# Design review: a minibinder for a bacterial DUF1543 protein

The target was a bacterial DUF1543 domain-containing protein.

Target sequence: MYLYMLKIGATPKGRLIEQHDIFFGIADEVHELIPYFESAWAQIKDIWHLDAYRTVTAVDGYRIEVIDRHTTPDVSSDKQLYFVNLGGYKPNHFEEYHHKLLIVADSIHQATAIAKQSEFYQEFNIANTRATSHIDDKYGVDIDEIHNVSDVLPQAFKDRYRLRITADSTATADEMVIGYLPKKLFV

Starting binder: QEPRLLSKDHRRLLERLLSLGGDDDDDVYVFIVRFRDSDGKVVYYVVVKNGEGVHVYVFVENAR

The predicted pose of the binder on its target:
Amino acid sequence: MYLYMLKIGATPKGRLIEQHDIFFGIADEVHELIPYFESAWAQIKDIWHLDAYRTVTAVDGYRIEVIDRHTTPDVSSDKQLYFVNLGGYKPNHFEEYHHKLLIVADSIHQATAIAKQSEFYQEFNIANTRATSHIDDKYGVDIDEIHNVSDVLPQAFKDRYRLRITADSTATADEMVIGYLPKKLFV
Amino acid sequence: QEPRLLSKDHRRLLERLLSLGGDDDDDVYVFIVRFRDSDGKVVYYVVVKNGEGVHVYVFVENAR
């Protein structure tokens, strides 16, 4: 069993542009998650594609493991896994830029502090302050969303599994697939 | 050396890609598969499927 992070894309009826969302689930293989994310976002049923997916196994010197609550005793840990969506603006661009992070931290406050040290946050913060000689701070970077990943899992996974987060400097890089992946590759 | 580190999920994805290509499938697929091999190196497969078949380009990032 692995923790999966999916980026799901679709153009639901009535939308001018493609919409995206992030989904977290627990499975052995990504195709098992289809009923869950189609249920979570009903408007995309049968018309979705994936733009990326990964098994979440390593975050910044921590190993992430899925444990079954019924068969594996857990040694308690104060560490939590956070998902952060950063948003930023550039002058004269008709856009908001986004960057998604996974962060291991003791609290949402610590996760916020870590997110603000990210390359994306620092780059957008510095660039915007340089561009505003007499128009201050209308263009910047902020945390648009921050979630504890355990809290946003579908209820069936929350009931059965928990995440074990262990310091491990040898943790492997996450396995990842990136690209336009239509539904027919998974059925 | 035989690189047998591709996960079950990635192997299934490639197998499904190879099974596509009948008369009704003109689509081009391009995606990147990223994983870590047994030596700790990060490996990228750039996978391209077009009318001529499936092409895999392998890149290895030196982790040290």
């Amino acid at each position: 069993m692995y923790l999966y992070m999916l980026k799901i894309g679709a153009t639901p009826k009535g939308r001018l542009i493609e919409q995206h969302d992030i989904f977290f689930g627990i499975a052995d293989e990504v195709h098992e998650l289809i009923p869950y994310f189609e249920s979570a976002w009903a408007q995309i049923k049968d018309i979705w594609h994936l733009d990326a997916y990964r098994t979440v196994t390593a975050v910044d010197g921590y190993r992430i493991e899925v444990i079954d609550r019924h068969t594996t005793p857990d040694v308690s840990s104060d560490k939590q896994l956070y998902f952060v969506n950063l948003g930023g603006y550039k002058p004269n661009h008709f856009e908001e830029y986004h960057h998604k992070l996974l962060i291991v931290a003791d609290s949402i406050h610590q996760a916020t502090a870590i997110a603000k040290q990210s390359e994306f946050y620092q780059e957008f913060n510095i660039a915007n302050t340089r561009a505003t000689s007499h128009i201050d701070d209308k263009y910047g970077v902020d945390i648009d969303e921050i979630h504890n990943v355990s809290d946003v899992l579908p209820q069936a996974f929350k009931d059965r599994y928990r995440l074990r987060i262990t310091a491990d400097s040898t943790a492997t890089a996450d396995e990842m697939v990136i690209g336009y992946l239509p539904k027919k590759l998974f059925v | 050396q035989e690189p047998r580190l591709l996960s079950k999920d990635h192997r299934r994805l490639l197998e499904r890609l190879l099974s596509l290509g009948g008369d009704d499938d003109d689509d081009v697929y391009v995606f990147i598969v990223r994983f870590r091999d047994s030596d700790g190196k990060v490996v990228y497969y750039v996978v391209v499927k077009n009318g001529e078949g499936v092409h895999v380009y392998v890149f290895v990032e030196n982790a040290r």

All structures and binding effects described here were predicted by computation, not measured.

## The binder's helix and first strand

The first variant combined L13G, R16D, D27S and F35Y. In the binder's helix, Leu13 had packed against target Val177, Leu185 and Phe186, and Arg16 had hydrogen-bonded to target Leu185's backbone. Loop residue Asp27 had formed a salt bridge with target Lys184, and strand residue Phe35 had touched target Glu175. Predicted binding was greatly reduced, with no reliable pose. Losing both a hydrophobic anchor and a charge pair may explain this.

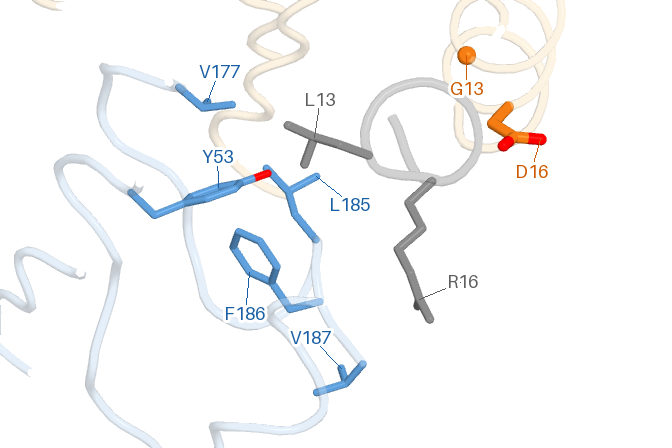
R16D and L13G, overlaid on the earlier pose near target Val177, Leu185 and Phe186, with old side chains gray, new ones orange and target residues blue. These views use one predicted model apiece and draw its polar contacts as dashes; a bond that most other predictions lack is treated as absent in the text.

Next came L5A, I32H and R36E. Leu5 had no persistent target contact, Ile32 had paired its backbone with target Ile178, and Arg36 had rested on target Thr172. The variant scored below the starting design and could not be placed confidently. Histidine may have supported strand pairing less well, or glutamate may have been repelled by the acidic stretch following target Thr172.

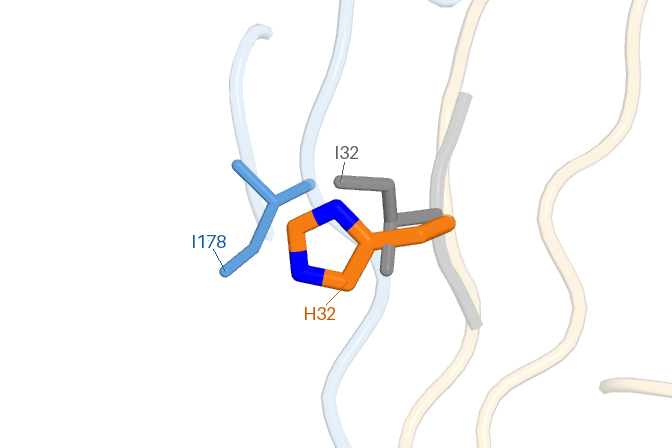
I32H beside target Ile178.

K8F, L17A, F31Y and F35E were tried together. Lys8 had grazed target Glu29, Leu17 had touched target Leu185, Phe31 had packed on target Val177 and Leu181, and Phe35 had met target Glu175. Predicted affinity was much lower, and the pose was uncertain. A hydroxyl against hydrophobic residues and an acid beside a glutamate were both plausible liabilities.

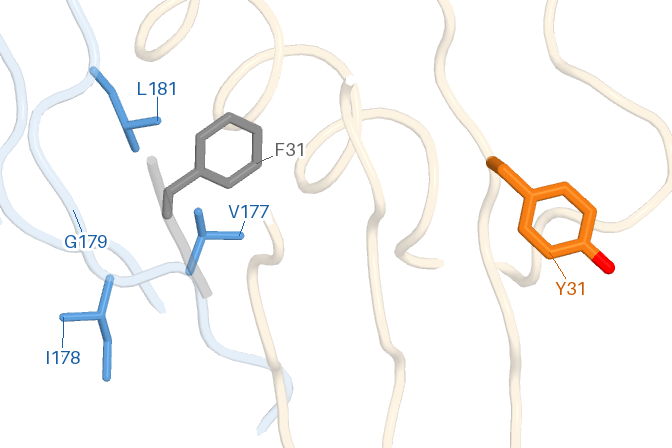
F31Y, overlaid on the earlier pose near target Val177 and Leu181.

Another variant carried H10R, L13E, Y29F and F31Y. His10 had touched target Glu175 and Val177, while Tyr29 had packed on target Pro182 and Lys184, hydrogen-bonding to the lysine. Leu13 and Phe31 had shared target Val177. The set was expected to hurt binding and yielded no dependable pose, perhaps because it put a charge and a hydroxyl into that nonpolar patch.

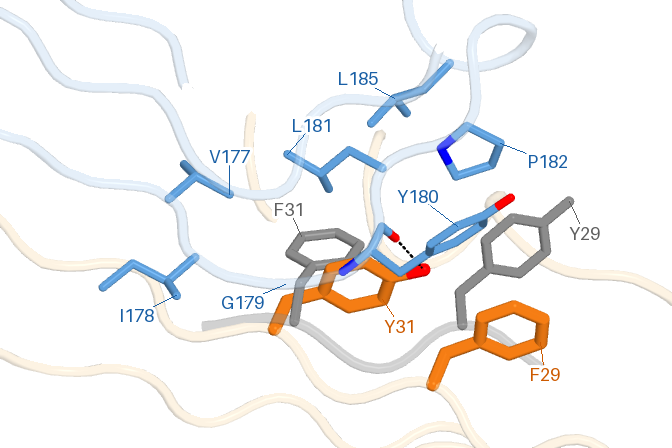
F31Y and Y29F near target Val177, Leu181, Pro182 and Leu185.

S7E, V30I, F31Y and V33N followed. Ser7 had hydrogen-bonded to target Glu175, Val30 had brushed target Gly179 and Tyr180, and Phe31 and Val33 had both covered target Val177. This variant scored far below the starting design, without a settled placement. Charge repulsion at position 7 or added polarity around target Val177 could have been responsible.

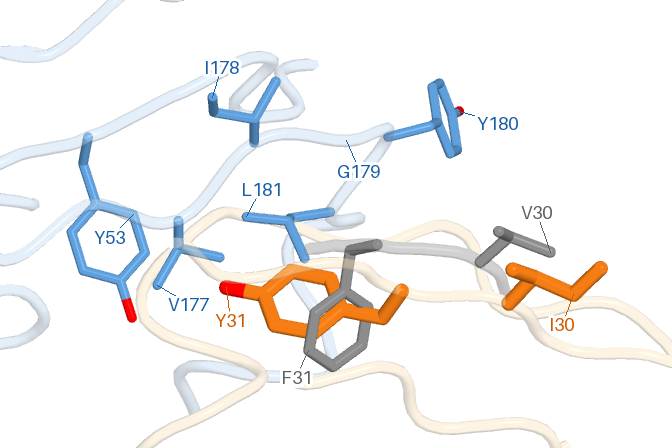
F31Y and V30I, overlaid on the earlier pose along target Val177 to Leu181.

## The loop at 39 and the side chain at 29

The single mutation D39A changed a binder loop residue with no lasting target contact. Predicted binding was improved, making this the current lead. Ala39 also stayed off the target, but binder Val42 now packed on target Ala173. The benefit was probably indirect, through loop shape or less negative charge near an acidic target segment.

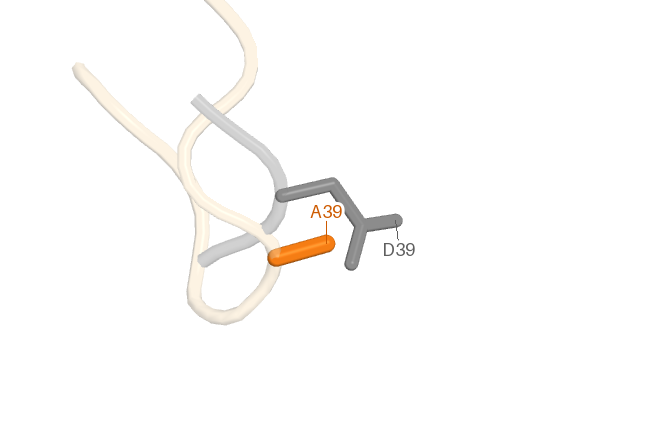
D39A, with no target residue close enough to be drawn.

K8R, R12N, Y29H and V42I were then added. Lys8 had packed on target Glu29, Arg12 had formed a salt bridge with that glutamate, Tyr29 had contacted target Pro182, Lys184 and Leu185, and Val42 had touched target Ala173. Predicted affinity was far lower, and no convincing pose emerged. The missing Arg12 charge or the smaller, more polar ring at 29 may have contributed.

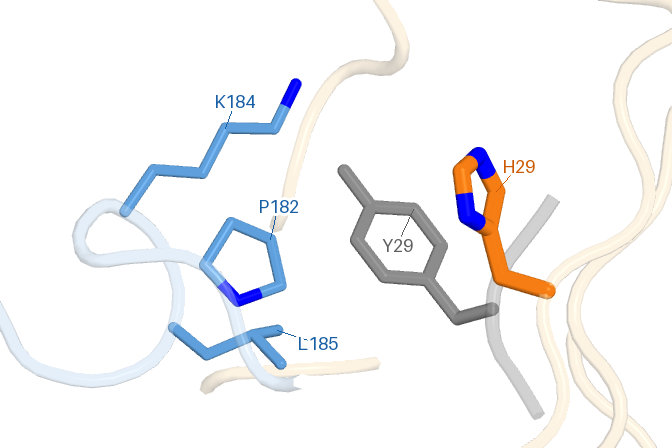
Y29H, overlaid on the earlier pose near target Pro182, Lys184 and Leu185.

Y29F alone removed the hydroxyl from the binder tyrosine that had hydrogen-bonded to target Lys184. It scored far below the current lead. Phe29 packed on target Tyr180, Pro182 and Leu185 but left the lysine. Farther away, Arg36 lost a hydrogen bond to target Thr172, and Val42 lost target Ala173. In this background, the hydroxyl may have helped position the whole strand.

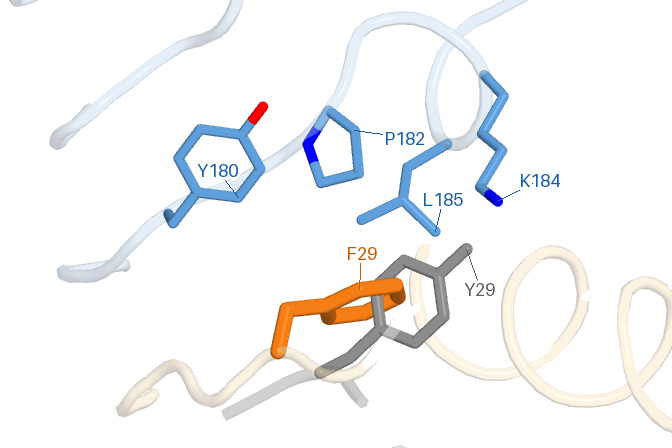
Y29F among target Tyr180, Pro182, Lys184 and Leu185.

## The strand pairing at target Ile178

I32V shortened the binder residue whose backbone had paired with target Ile178. Predicted binding was reduced. Val32 kept the pairing, but Asp25 lost its salt bridge to target Lys184, and Val42 no longer reached target Ala173. The local contacts did not explain these distant losses.

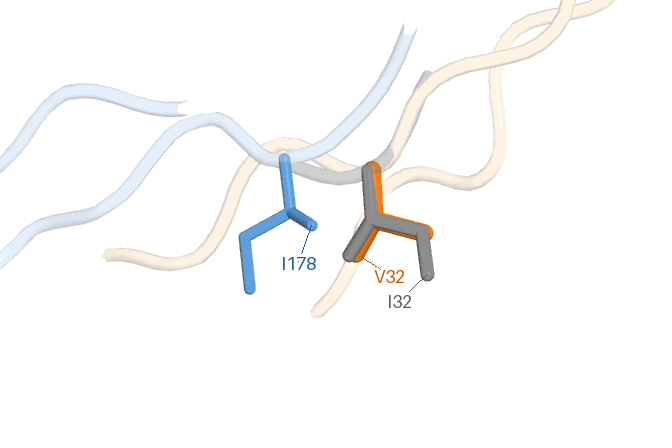
I32V next to target Ile178.

I32V was also combined with S7A and F35Y, where Ser7 had skimmed target Glu175 and Phe35 had packed against it. The combination was expected to hurt binding. Val32 and Tyr35 kept their predecessors' contacts, while Ala7 made none consistently. Binder Leu5 and Leu6 gained packing, but Asp9 lost its hydrogen bond to target Tyr53, His10 left target Glu175, and Leu13 left target Val177. The helix seemed to have shifted.

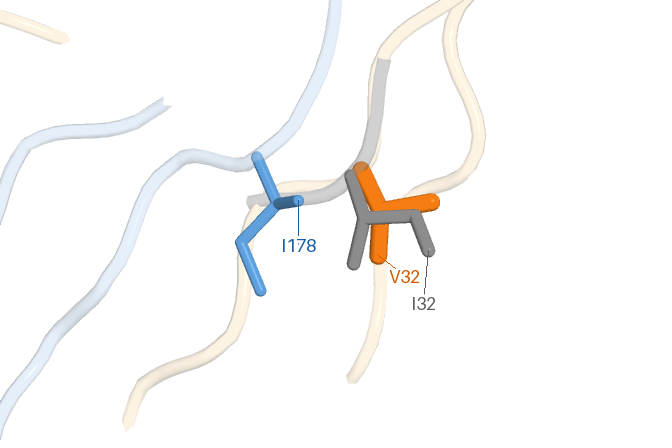
I32V opposite target Ile178.

H10A and D23E accompanied I32V in the next variant. His10 had packed on target Glu175 and Val177, whereas loop residue Asp23 had no regular partner. The variant scored above the current lead and replaced it. Ala10 only grazed target Glu175, Glu23 stayed free, and Val32 kept its pairing. Asp9 switched its hydrogen bond from target Tyr53 to Tyr4, and Leu13 moved from target Val177 to Tyr53. A smaller residue at 10 may have let the helix reseat, although that mutation was not isolated.

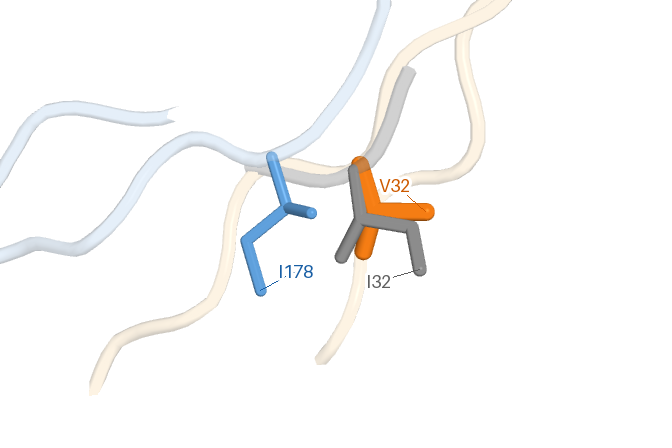
I32V alongside target Ile178.

## The hydrophobic patch and its polar rim

R16S, F31N, R34I and R36N were applied to this lead. Arg16 had hydrogen-bonded to target Lys184's backbone, Phe31 had covered target Val177 and Leu181, Arg34 had paired with target Met176's backbone, and Arg36 had touched target Thr172. Predicted binding was sharply reduced, leaving no trustworthy pose. Asparagine probably could not replace the phenyl ring's packing, though three arginines were also lost.

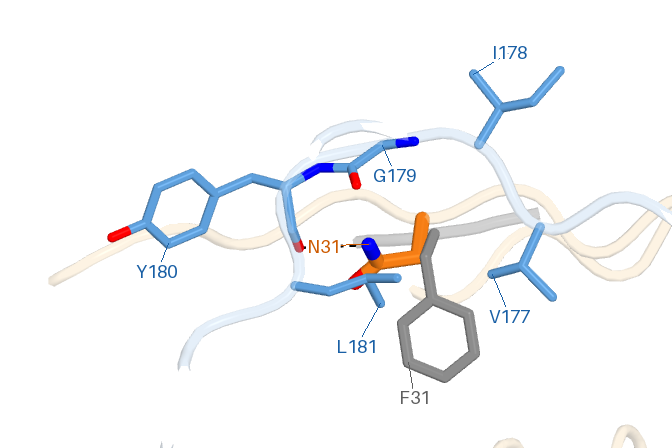
F31N facing target Val177 to Leu181.

K8Y, L13F, D27E and V33L each enlarged a contacting side chain. Lys8 had touched target Glu29, Leu13 had packed on target Tyr53, Leu185 and Phe186, Asp27 had paired with target Lys184, and Val33 had met target Glu175 and Val177. The variant scored far below the current lead, and its placement was unresolved. Crowding at 13 or 33 would suggest that shape mattered as well as hydrophobicity.

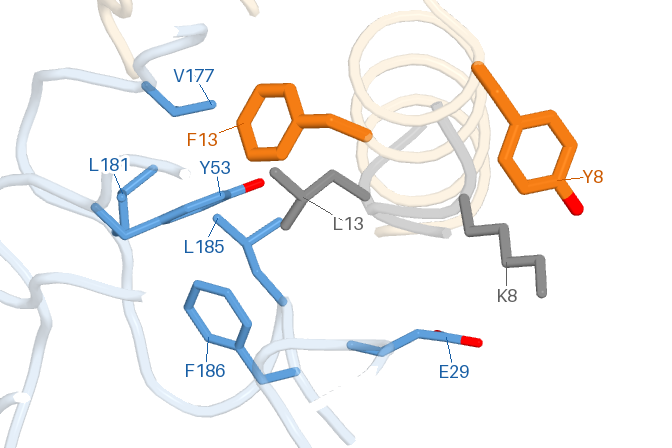
L13F and K8Y near target Glu29, Tyr53, Leu185 and Phe186.

The next set was D9E, R12N, V33I and F35M. Asp9 had hydrogen-bonded to target Tyr4 and the target Val30 backbone, and Arg12 had formed its salt bridge with target Glu29. Val33 and Phe35 had bordered target Glu175. Predicted affinity was much lower. Glu9 kept the backbone bond but lost target Tyr4, Asn12 made only a hydrogen bond to target Glu29, and Ile33 and Met35 changed little. Lys8 gained a salt bridge to that glutamate, apparently without compensating.

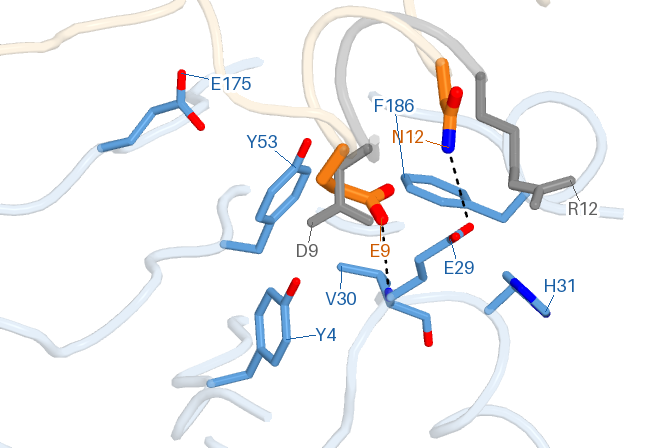
D9E and R12N around target Tyr4, Glu29, Val30 and Tyr53.

D9N, R34F and R36K came next. Asp9 had sat near the like charges of target Glu29 and Glu175, Arg34 had paired with target Met176, and Arg36 had rested on target Thr172. Predicted binding was reduced. Asn9 kept both hydrogen bonds without the repulsion, Phe34 retained its pairing and added packing on target Ile178, and Lys36 moved to target Ala173. These seemingly favorable contacts did not account for the decline.

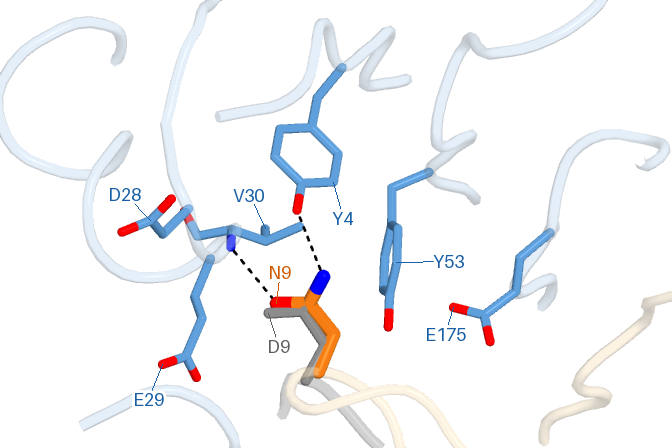
D9N near target Tyr4, Glu29, Val30 and Glu175.

R12L, R16L and F31Y altered the two helix arginines, which had bound target Glu29 and the target Lys184 backbone, and the ring covering target Val177 and Leu181. The mutations were expected to hurt binding severely, and the model found no reliable arrangement. Leucine could supply neither polar interaction, and the tyrosine hydroxyl may have compounded the loss.

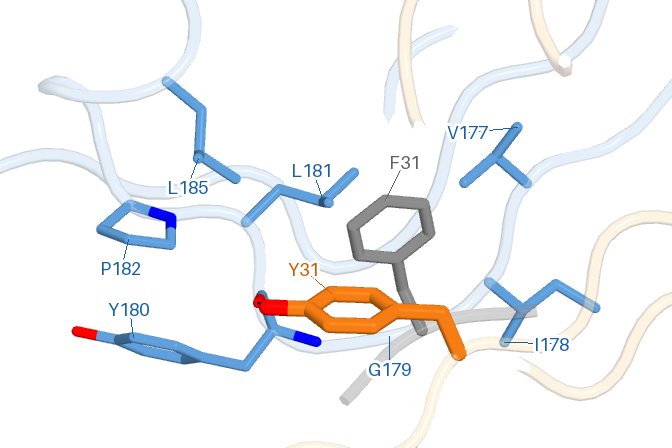
F31Y beside target Val177, Leu181 and Leu185.

S7D, D9E and F31M changed Ser7, which had hydrogen-bonded to target Glu175, along with Asp9 by target Tyr4 and Val30, and Phe31 on the hydrophobic patch. This variant scored far below the current lead, with an uncertain pose. Asp7 may have repelled target Glu175, while the longer Glu9 and flexible Met31 may have fitted less snugly.

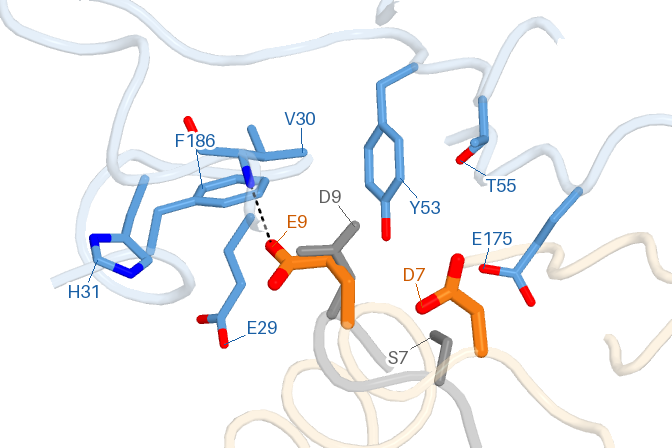
D9E and S7D near target Glu29, Val30, Tyr53 and Glu175.

K8P, L17A, Y29F and R36T were made together. Lys8 had touched target Glu29, Leu17 and Tyr29 had packed on target Leu185, Tyr29 had also hydrogen-bonded to target Lys184, and Arg36 had met target Thr172. Predicted binding was improved, and this became the current lead. Pro8 and Thr36 kept their partners, Phe29 packed on target Pro182 and Leu185, and Ala17 made only slight contact. Leu13 gained target Val177 and Leu181, while Asp9 returned its hydrogen bond to target Tyr53 and eased away from both glutamates. Proline may have steadied the helix start, and alanine may have allowed closer packing. Y29F had scored poorly alone, so its effect appeared to depend on context.

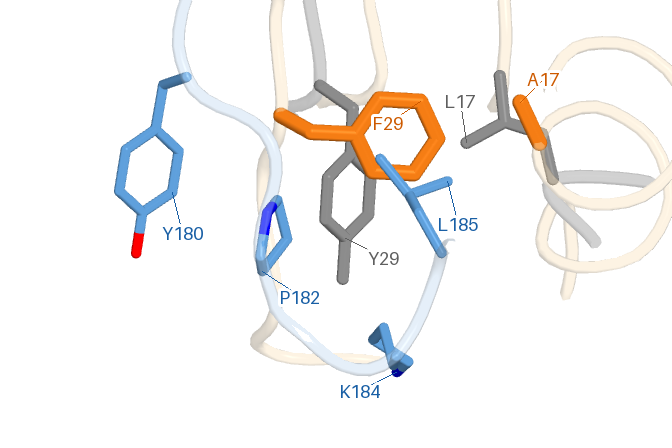
Y29F and L17A near target Pro182, Lys184 and Leu185.

## What the target wants from a binder

That last variant was the best overall, carrying K8P, H10A, L17A, D23E, Y29F, I32V, R36T and D39A. It scored far above the starting design, with a confidently predicted interface.

Final binder: QEPRLLSPDARRLLERALSLGGEDDDDVFVFVVRFTDSAGKVVYYVVVKNGEGVHVYVFVENAR

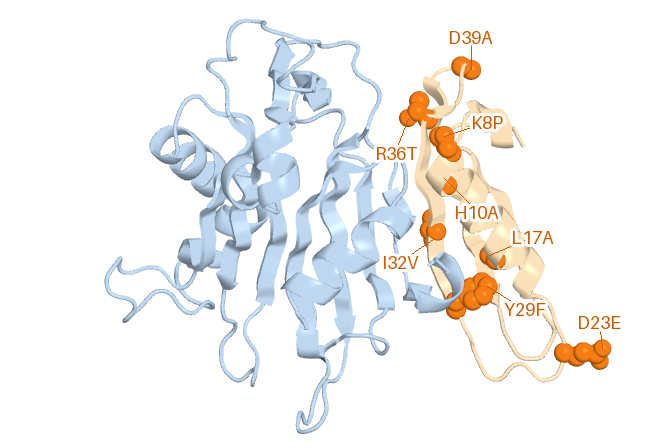
The final complex, with the target pale blue, the binder pale orange and mutated side chains as orange spheres.

The predictions favored a strand pairing binder positions 30, 32 and 34 with the backbone of target Tyr180, Ile178 and Met176. Beside it, binder Leu13, Phe31 and Val33 covered the hydrophobic patch of target Val177, Leu181, Leu185 and Phe186, with an aromatic ring at 29 against target Pro182.

Around the rim, they favored Ser7 for target Glu175, the short Asp9 for target Val30 and Tyr53, Arg12 for target Glu29, and Arg16, Asp25 and Asp27 for target Lys184. Alanine was accommodated at 10 and 17, and helped at 39.

They argued against changing size or adding polarity at 13, 31 and 33, placing acids at 7, lengthening Asp9, or removing Arg12 and Arg16. Those warnings came from combined mutations, so each is tentative. The predictions also favored judging mutations in context, since Y29F and I32V each scored below the lead alone yet both belonged to the best design.